Side-chain recognition between a minibinder and a TGS domain-containing protein

The target was a TGS domain-containing protein from an Alphaproteobacteria bacterium.

Target sequence: MKDIGLNKTGINKLIREGYDLLKLETFFTSGPKESRAWTIKKNTPAPKAASIIHTDFEKNFIRAEAVTCEDFIKYGSAEKCKENGKLRIEGKDYVVKDGDVLYFRVNP

Starting binder sequence: MSEKTQRSFKAFLLEREAKQIGRETGDPEAFARAAEKLYAYLDSYPESELSPYERRLKKLAKRIIEKYYN

Structure prediction before any mutation:
């Protein structure tokens, strides 16, 4: 049994181990059948995030189409989000936010 | 929206809540309770139905709970 209760150092270690994972963010891509979750570091620009899906996507990046997780859940699809004014077009300098639902437009 | 997609989004929202509690409060009991919510939600499904993302979250939640109580 680990001594984690009221010891301030042990409590900070528990939080710090969780915090290493908290330096990571999640974004989703939505396909016809299901969404997929992808893990990135905090402060990752959109072209770099796209490279997690496929290595060529960074250099071929044109734009990201983004909705929030909350809006995607509320409206049910990216298309419905767009109809309600919730879809954002983001360029190469956009820093991906935790919970973004993204579609990357890339050159062939 | 598919049931798999709804499950992954709910798991994400529970993870985000736990991360926010850990960042903002430093309260180990609140952090562990948030992890319990995430674990219980994902544990309600057979392991074979969980995506790799969901399995990772379930393991993380279990580790947080175990470190708090053990």
């Amino acid at each position: 049994m680990k001594d984690i209760g009221l010891n301030k150092t042990g409590i900070n270690k528990l939080i710090r181990e969780g915090y290493d994972l908290l330096k990571l963010e999640t974004f989703f891509t939505s396909g016809p059948k299901e969404s997929r979750a992808w893990t990135i570091k905090k402060n990752t620009p959109a072209p770099k995030a796209a490279s997690i899906i496929h290595t060529d996507f960074e250099k071929n990046f044109i734009r990201a189409e983004a909705v929030t997780c909350e809006d995607f859940i509320k409206y049910g699809s990216a298309e419905k989000c767009k109809e309600n004014g919730k879809l954002r077009i983001e360029g190469k300098d956009y820093v991906v936010k935790d919970g973004d639902v993204l579609y990357f437009r890339v050159n062939p | 929206m598919s049931e798999k997609t709804q499950r992954s989004f709910k798991a994400f929202l529970l993870e985000r809540e736990a991360k926010q509690i850990g960042r903002e409060t430093g309260d180990p009991e609140a952090f562990a309770r948030a992890a319990e919510k995430l674990y219980a939600y994902l544990d309600s499904y057979p392991e074979s139905e969980l995506s790799p993302y969901e399995r990772r979250l379930k393991k993380l939640a279990k580790r947080i709970i175990e470190k708090y109580y053990n």

All structures and all changes in binding were predicted by computation, and none was checked by experiment.

The starting binder served as the first template, the design on which edits were made. The edit N70R left the score essentially unchanged and was not kept. Neither asparagine nor arginine made a lasting contact from the binder's C-terminus, so the added charge apparently found no partner.

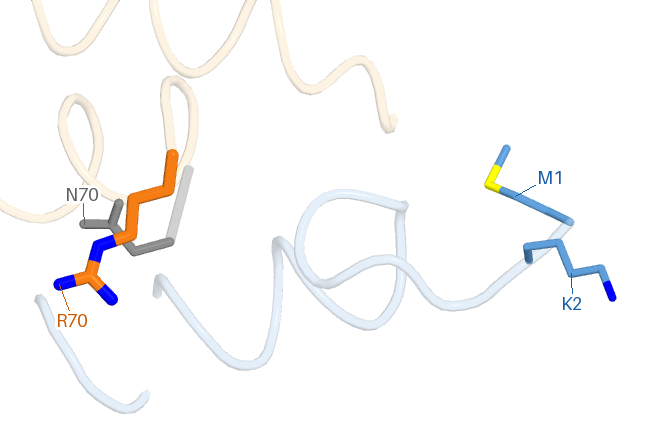
Binder edit N70R, with the old side chain in gray, the new one in orange, and target M1 and K2 in blue. The close-ups each come from a single predicted structure, whose polar contacts are dashed; the text goes by what most predictions agree on, which may be fewer bonds.

L60M, in helix 3, was computed to be neutral, and the template kept its leucine. Both side chains rested against target L21, which suggested that this nonpolar contact could accept either a branched or a flexible chain of similar size.

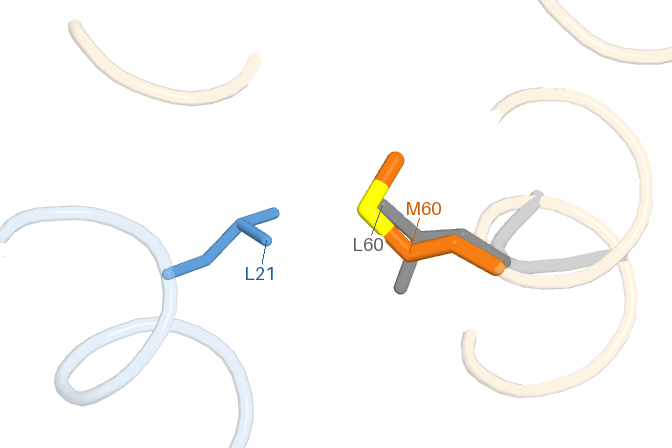
Binder edit L60M with target L21.

With F12D, in helix 1, the modelled interface deteriorated sharply. The phenylalanine had lain against target T26, F28, C69, D98 and G99, whereas the aspartate design could not be placed on the target reliably. The edit probably carried a double cost, removing a broad nonpolar surface and bringing a negative charge toward target D98. Binder F12 stayed.

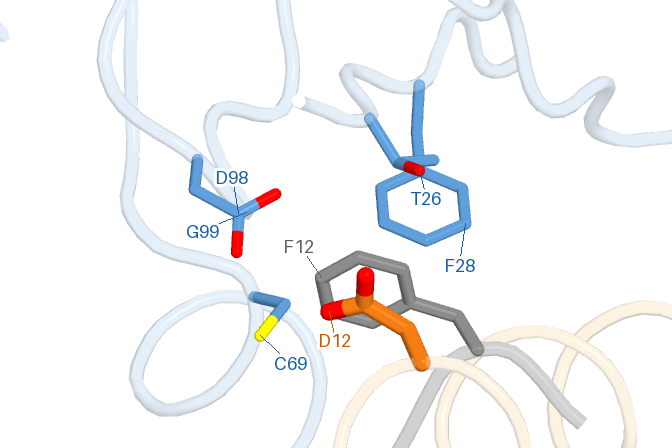
Binder edit F12D with target T26, F28, C69, D98 and G99.

The design carrying S2Y, in the N-terminal loop, was inferior by the score and was set aside. Serine had grazed target K33 and E34, and tyrosine only brushed target P32. The binder shifted, bringing its P28 against target L6 but separating binder M1, F12 and K67 from their packing partners, target I73, T26 and E17, respectively. The bulky ring seemed to disturb the fit while adding little of its own.

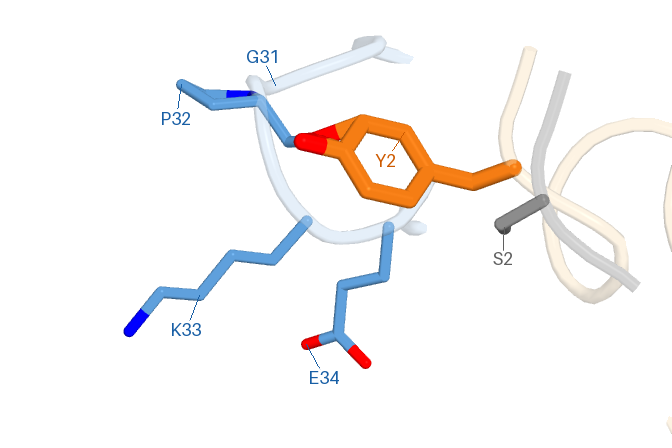
Binder edit S2Y with target G31, P32, K33 and E34.

D27Y, in the loop before helix 2, was strongly disfavored by the calculation and was dropped. Neither residue held a steady contact with the target, and the only gain was elsewhere, between binder F31 and target G18. The contacts did not explain so large a penalty.

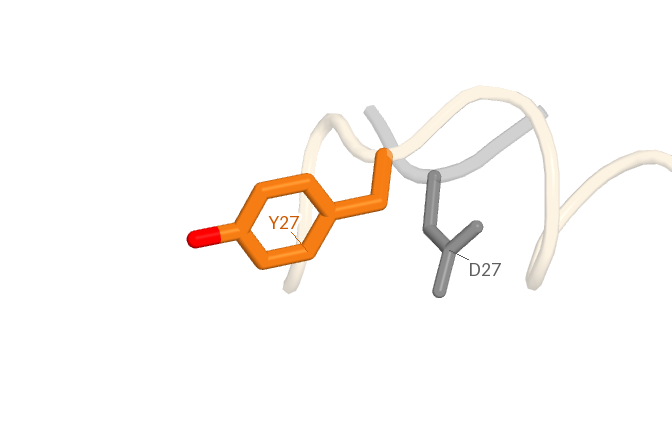
Binder edit D27Y, with no target residue near enough to be drawn.

S8L, in helix 1, improved the modelled interface. Serine had scarcely reached target F28, while leucine lay against that ring and against target strand residues S35, R36 and A37. The binder moved, giving up the hydrogen bond from its T5 to the backbone of target S35 and the packing of its K67 against target E17. Filling the space over the strands with a longer side chain probably outweighed those losses. This design became the template.

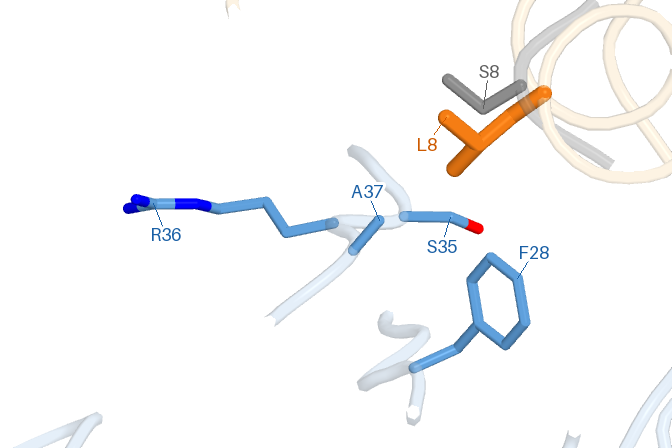
Binder edit S8L with target F28, S35, R36 and A37.

On the new template, Y53V in helix 3 was computed to be highly unfavorable. Tyrosine had spanned target T26 and A37, but valine reached only A37. New packing of binder K19 against target L22 and of binder K67 against target E17 did not compensate, and the tyrosine was retained.

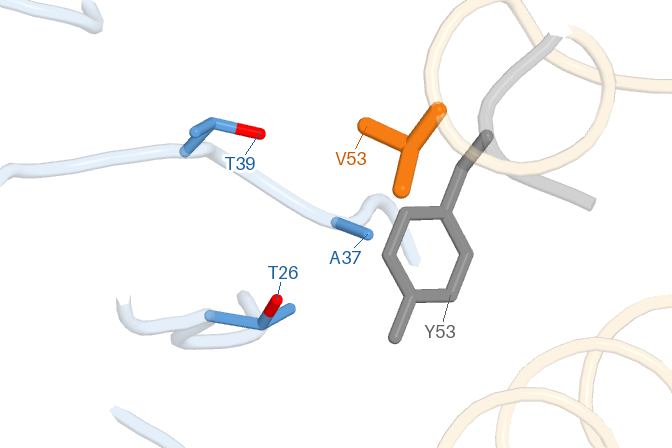
Binder edit Y53V with target T26, A37 and T39.

Y53I gave a design far inferior by the score, which was also discarded. Isoleucine likewise kept target A37 and lost T26, although binder K19, K67 and Y68 gained contacts with target L22, E17 and L6, respectively. Taken with the valine result, this implied that nonpolar character alone was insufficient at position 53, where short, beta-branched side chains lacked the reach and flat face of the ring.

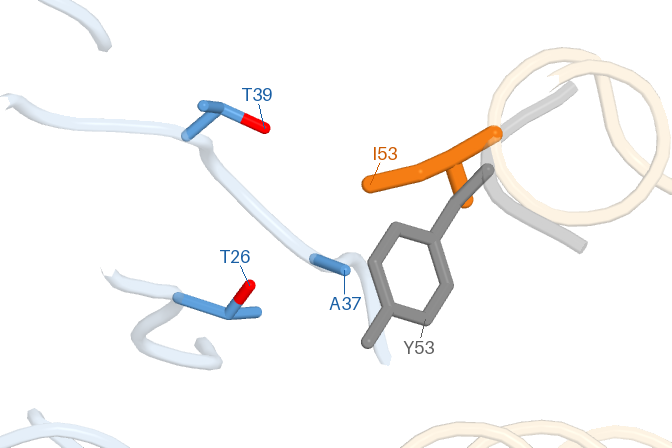
Binder edit Y53I with target T26, A37 and T39.

The next design combined M1V at the N-terminus with Y68F in helix 3, and the calculation disfavored it. Valine kept methionine's contact with target F72 but exchanged target I73 for G76. Phenylalanine lost the faint contact that tyrosine had made with target L14. Binder L13, K19 and K67 gained packing elsewhere, without rescuing the design. The loss of nonpolar contact with target I73 was a plausible cause, but the edits were not tested apart, and neither was kept.

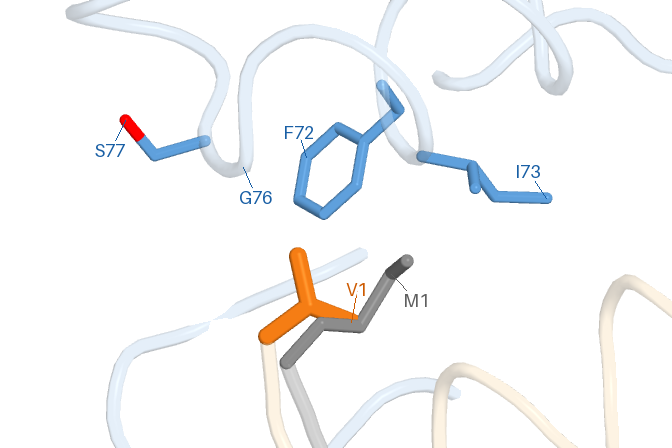
Binder edit M1V with target F72, I73, G76 and S77.

E15A, in helix 1, was favored by the calculation. Glutamate had had no stable partner, and alanine only skimmed target L21. The clearer changes lay elsewhere, as binder L13 settled against target E70, binder K19 against target L22, and binder I64 against target G18. Replacing an unpaired charge with a small, helix-favoring residue may have let the surrounding surfaces fit more closely. The template now carried S8L and E15A.

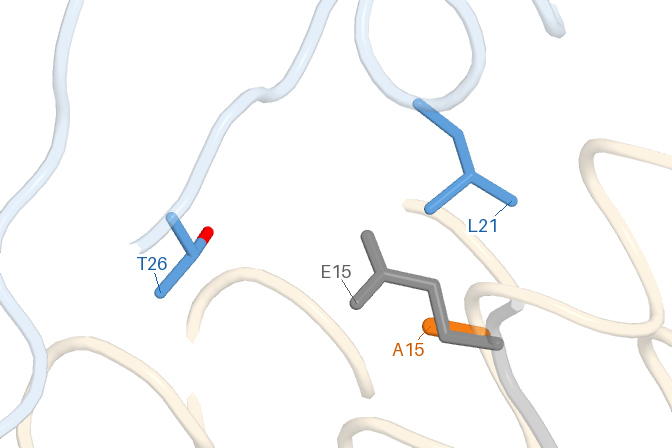
Binder edit E15A with target L21 and T26.

When F9L and F12I were made together in helix 1, the modelled interface deteriorated. Leucine at position 9 retained target F28, C69, F72 and I73 but no longer reached V101. Isoleucine at position 12 retained target T26, F28 and C69 but lost D98 and G99. Binder L8 also left target S35, while binder T5, R16 and Y53 gained contacts. The smaller aliphatic side chains appeared to fill the site less completely than the rings, though the cost could not be assigned to either edit. Both phenylalanines stayed.

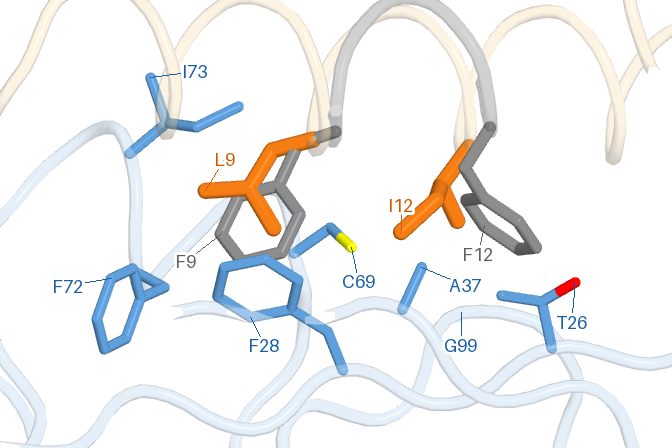
Binder edits F9L and F12I with target T26, F28, A37, C69, F72, I73 and G99.

L13F, also in helix 1, scored about level with the template and was not adopted. The ring preserved leucine's contacts with target C69 and E70 and extended to I73. Binder Y53 gained a hydrogen bond to target T26, and binder R56 met target L24. Additional contact therefore did not in itself raise the predicted affinity.

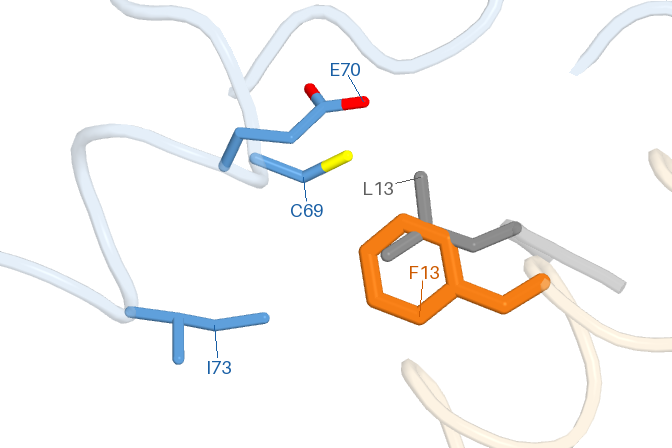
Binder edit L13F with target C69, E70 and I73.

The calculation was indifferent to the pairing of L8Q in helix 1 with I64L in helix 3, so the template stood. Glutamine still lay against target F28 and formed a hydrogen bond to the backbone of target S35, in place of leucine's packing against S35 and R36. Leucine at position 64 kept target L14 but lost G18 and L21. Binder F9 and Y53 gained packing, and binder F12 lost target T26. Position 8 may have needed length more than strict hydrophobicity, although opposing effects of the two edits could have cancelled.

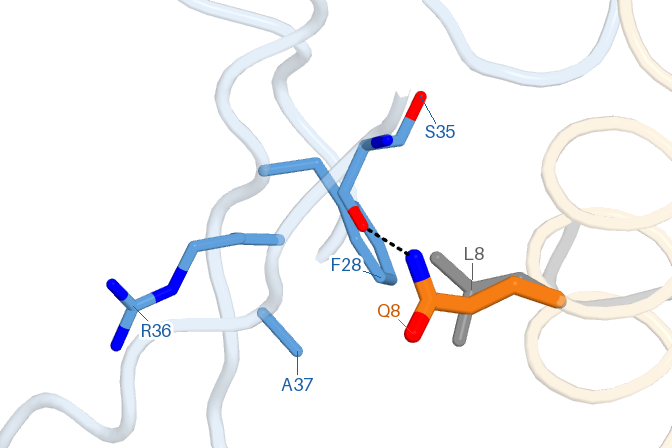
Binder edit L8Q with target F28, S35, R36 and A37.

F12R was computed to be very unfavorable and was rejected. Arginine lay along target F28, C69 and D98, forming both a salt bridge and a backbone hydrogen bond with D98, but it lost the ring's contacts with target T26 and G99. Since both charges had fared badly here, the site seemed to prefer a broad nonpolar group. A salt bridge often fails to repay the cost of stripping water from a charged side chain.

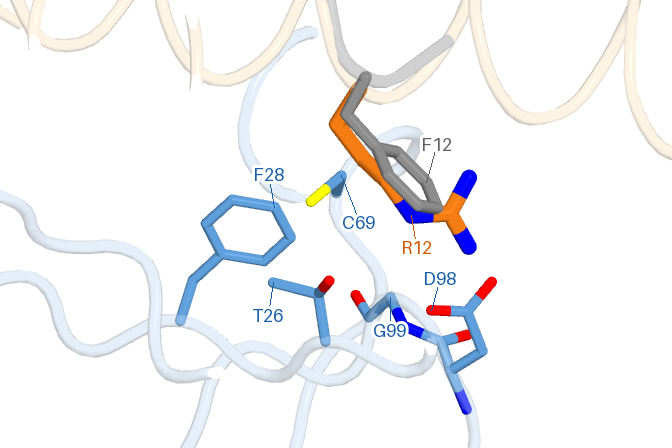
Binder edit F12R with target T26, F28, C69, D98 and G99.

K4E, near the start of helix 1, made no appreciable difference to the score and was not carried forward. Neither lysine nor glutamate engaged the target steadily, consistent with an exposed position that tolerated either charge.

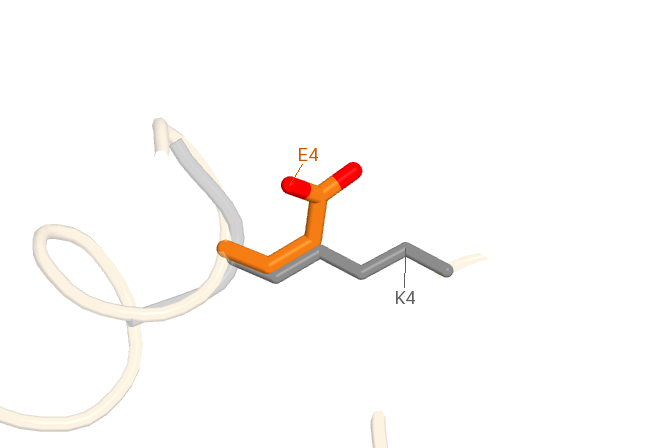
Binder edit K4E, with no target residue within drawing range.

A design with both L60M and R63K, in helix 3, was superior by the score and became the template. Methionine lay against target D20 and L21, as leucine had. Lysine gave up arginine's salt bridges with target E17 and D20 and made only glancing contact with target Y19. Binder F31, I64 and K67, however, all gained packing against Y19, while F31 and I64 left target G18 and binder P28 left target I11. Enclosing the tyrosine may have been worth more than the salt bridges. L60M alone had been neutral on an earlier template, which hinted at a role for R63K, but neither edit was isolated on this one.

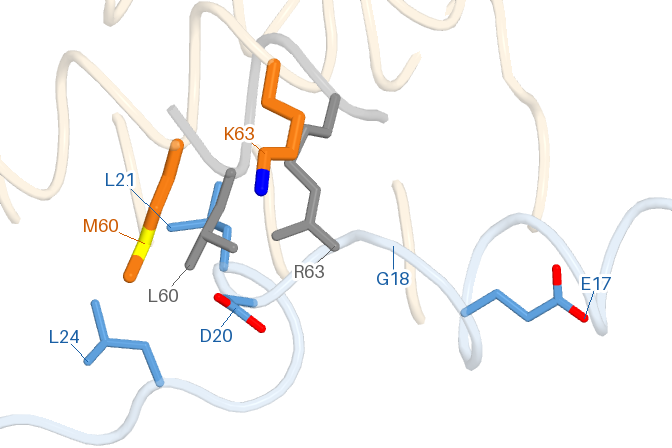
Binder edits L60M and R63K with target E17, G18, D20, L21 and L24.

R16D and R23S, both in helix 1, were together heavily disfavored by the calculation. Binder R16 had formed a salt bridge with target E70, whereas aspartate put a like charge near target D98. Binder R23 had paired with target E25 and held target L22 through packing and a backbone hydrogen bond, all of which serine lost. The binder shifted, and among other changes its K19 lost a hydrogen bond to the backbone of target L24. Poorer charge complementarity with this acidic surface was the likely reason, though each edit's share was unknown. Both arginines were retained.

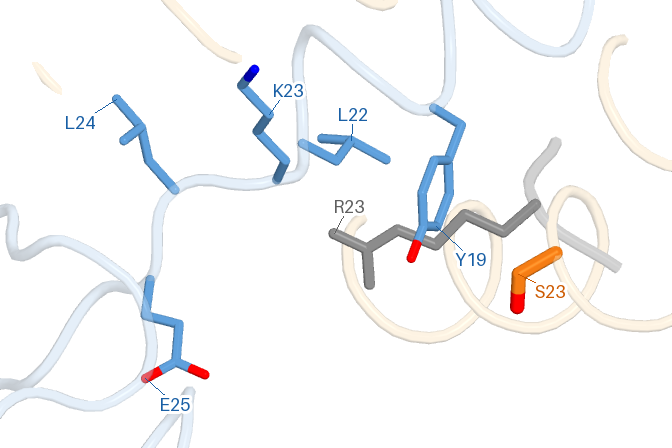
Binder edit R23S with target Y19, L22, K23, L24 and E25.

With K63S, the modelled interface deteriorated greatly, and the lysine stayed. It had only grazed target Y19, and serine made no lasting contact, so the local change explained little. The whole binder moved, however. Its K19 lost the hydrogen bond to target L24, its F31 left target Y19 and its M60 left target D20, while its F9, R23 and P28 found new packing. A long, positive side chain at position 63, whether lysine or arginine, may have helped orient the binder near target E17 and D20.

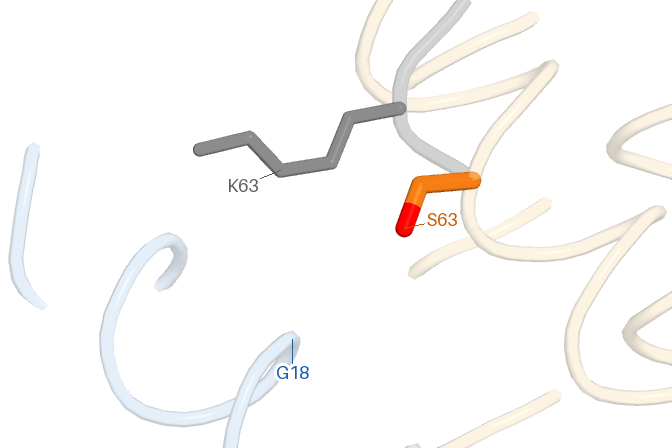
Binder edit K63S with target G18.

The best design overall carried S8L, E15A, L60M and R63K. It was far superior to the starting binder by the score, and its interface was predicted with confidence.

Final binder sequence: MSEKTQRLFKAFLLAREAKQIGRETGDPEAFARAAEKLYAYLDSYPESELSPYERRLKKMAKKIIEKYYN

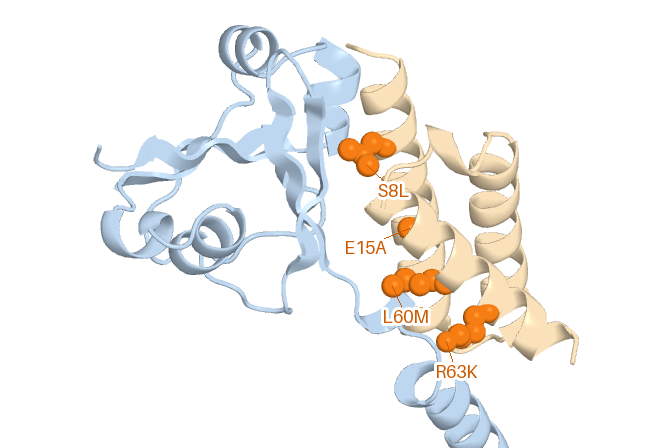
The whole final complex, with the target in pale blue, the binder in pale orange, and side chains that differ from the start as orange spheres.

The predictions favored a binder whose helix 1 covered the largely nonpolar surface around target F28 and C69. Phenylalanine suited binder positions 9 and 12, the first reaching target F72, I73 and V101 and the second target T26, D98 and G99. Beside them, the calculations preferred a side chain at position 8 long enough to lie against target F28, a small alanine at position 15, and a tyrosine at position 53 spanning target T26 and A37.

Around this core, the favored design matched the target's acidic residues with long basic side chains, pairing binder R16, K19 and R23 with target E70, D98 and E25, respectively. Binder F31, M60, I64 and K67 covered the target's helical stretch from Y19 to L22, with lysine nearby at binder position 63. The predictions argued against a charge at position 12, smaller aliphatic residues at 9 and 12 together, beta-branched residues at 53, the joint removal of the arginines at 16 and 23, and serine at 63. They also disfavored tyrosine at loop positions 2 and 27, and the combination of M1V with Y68F.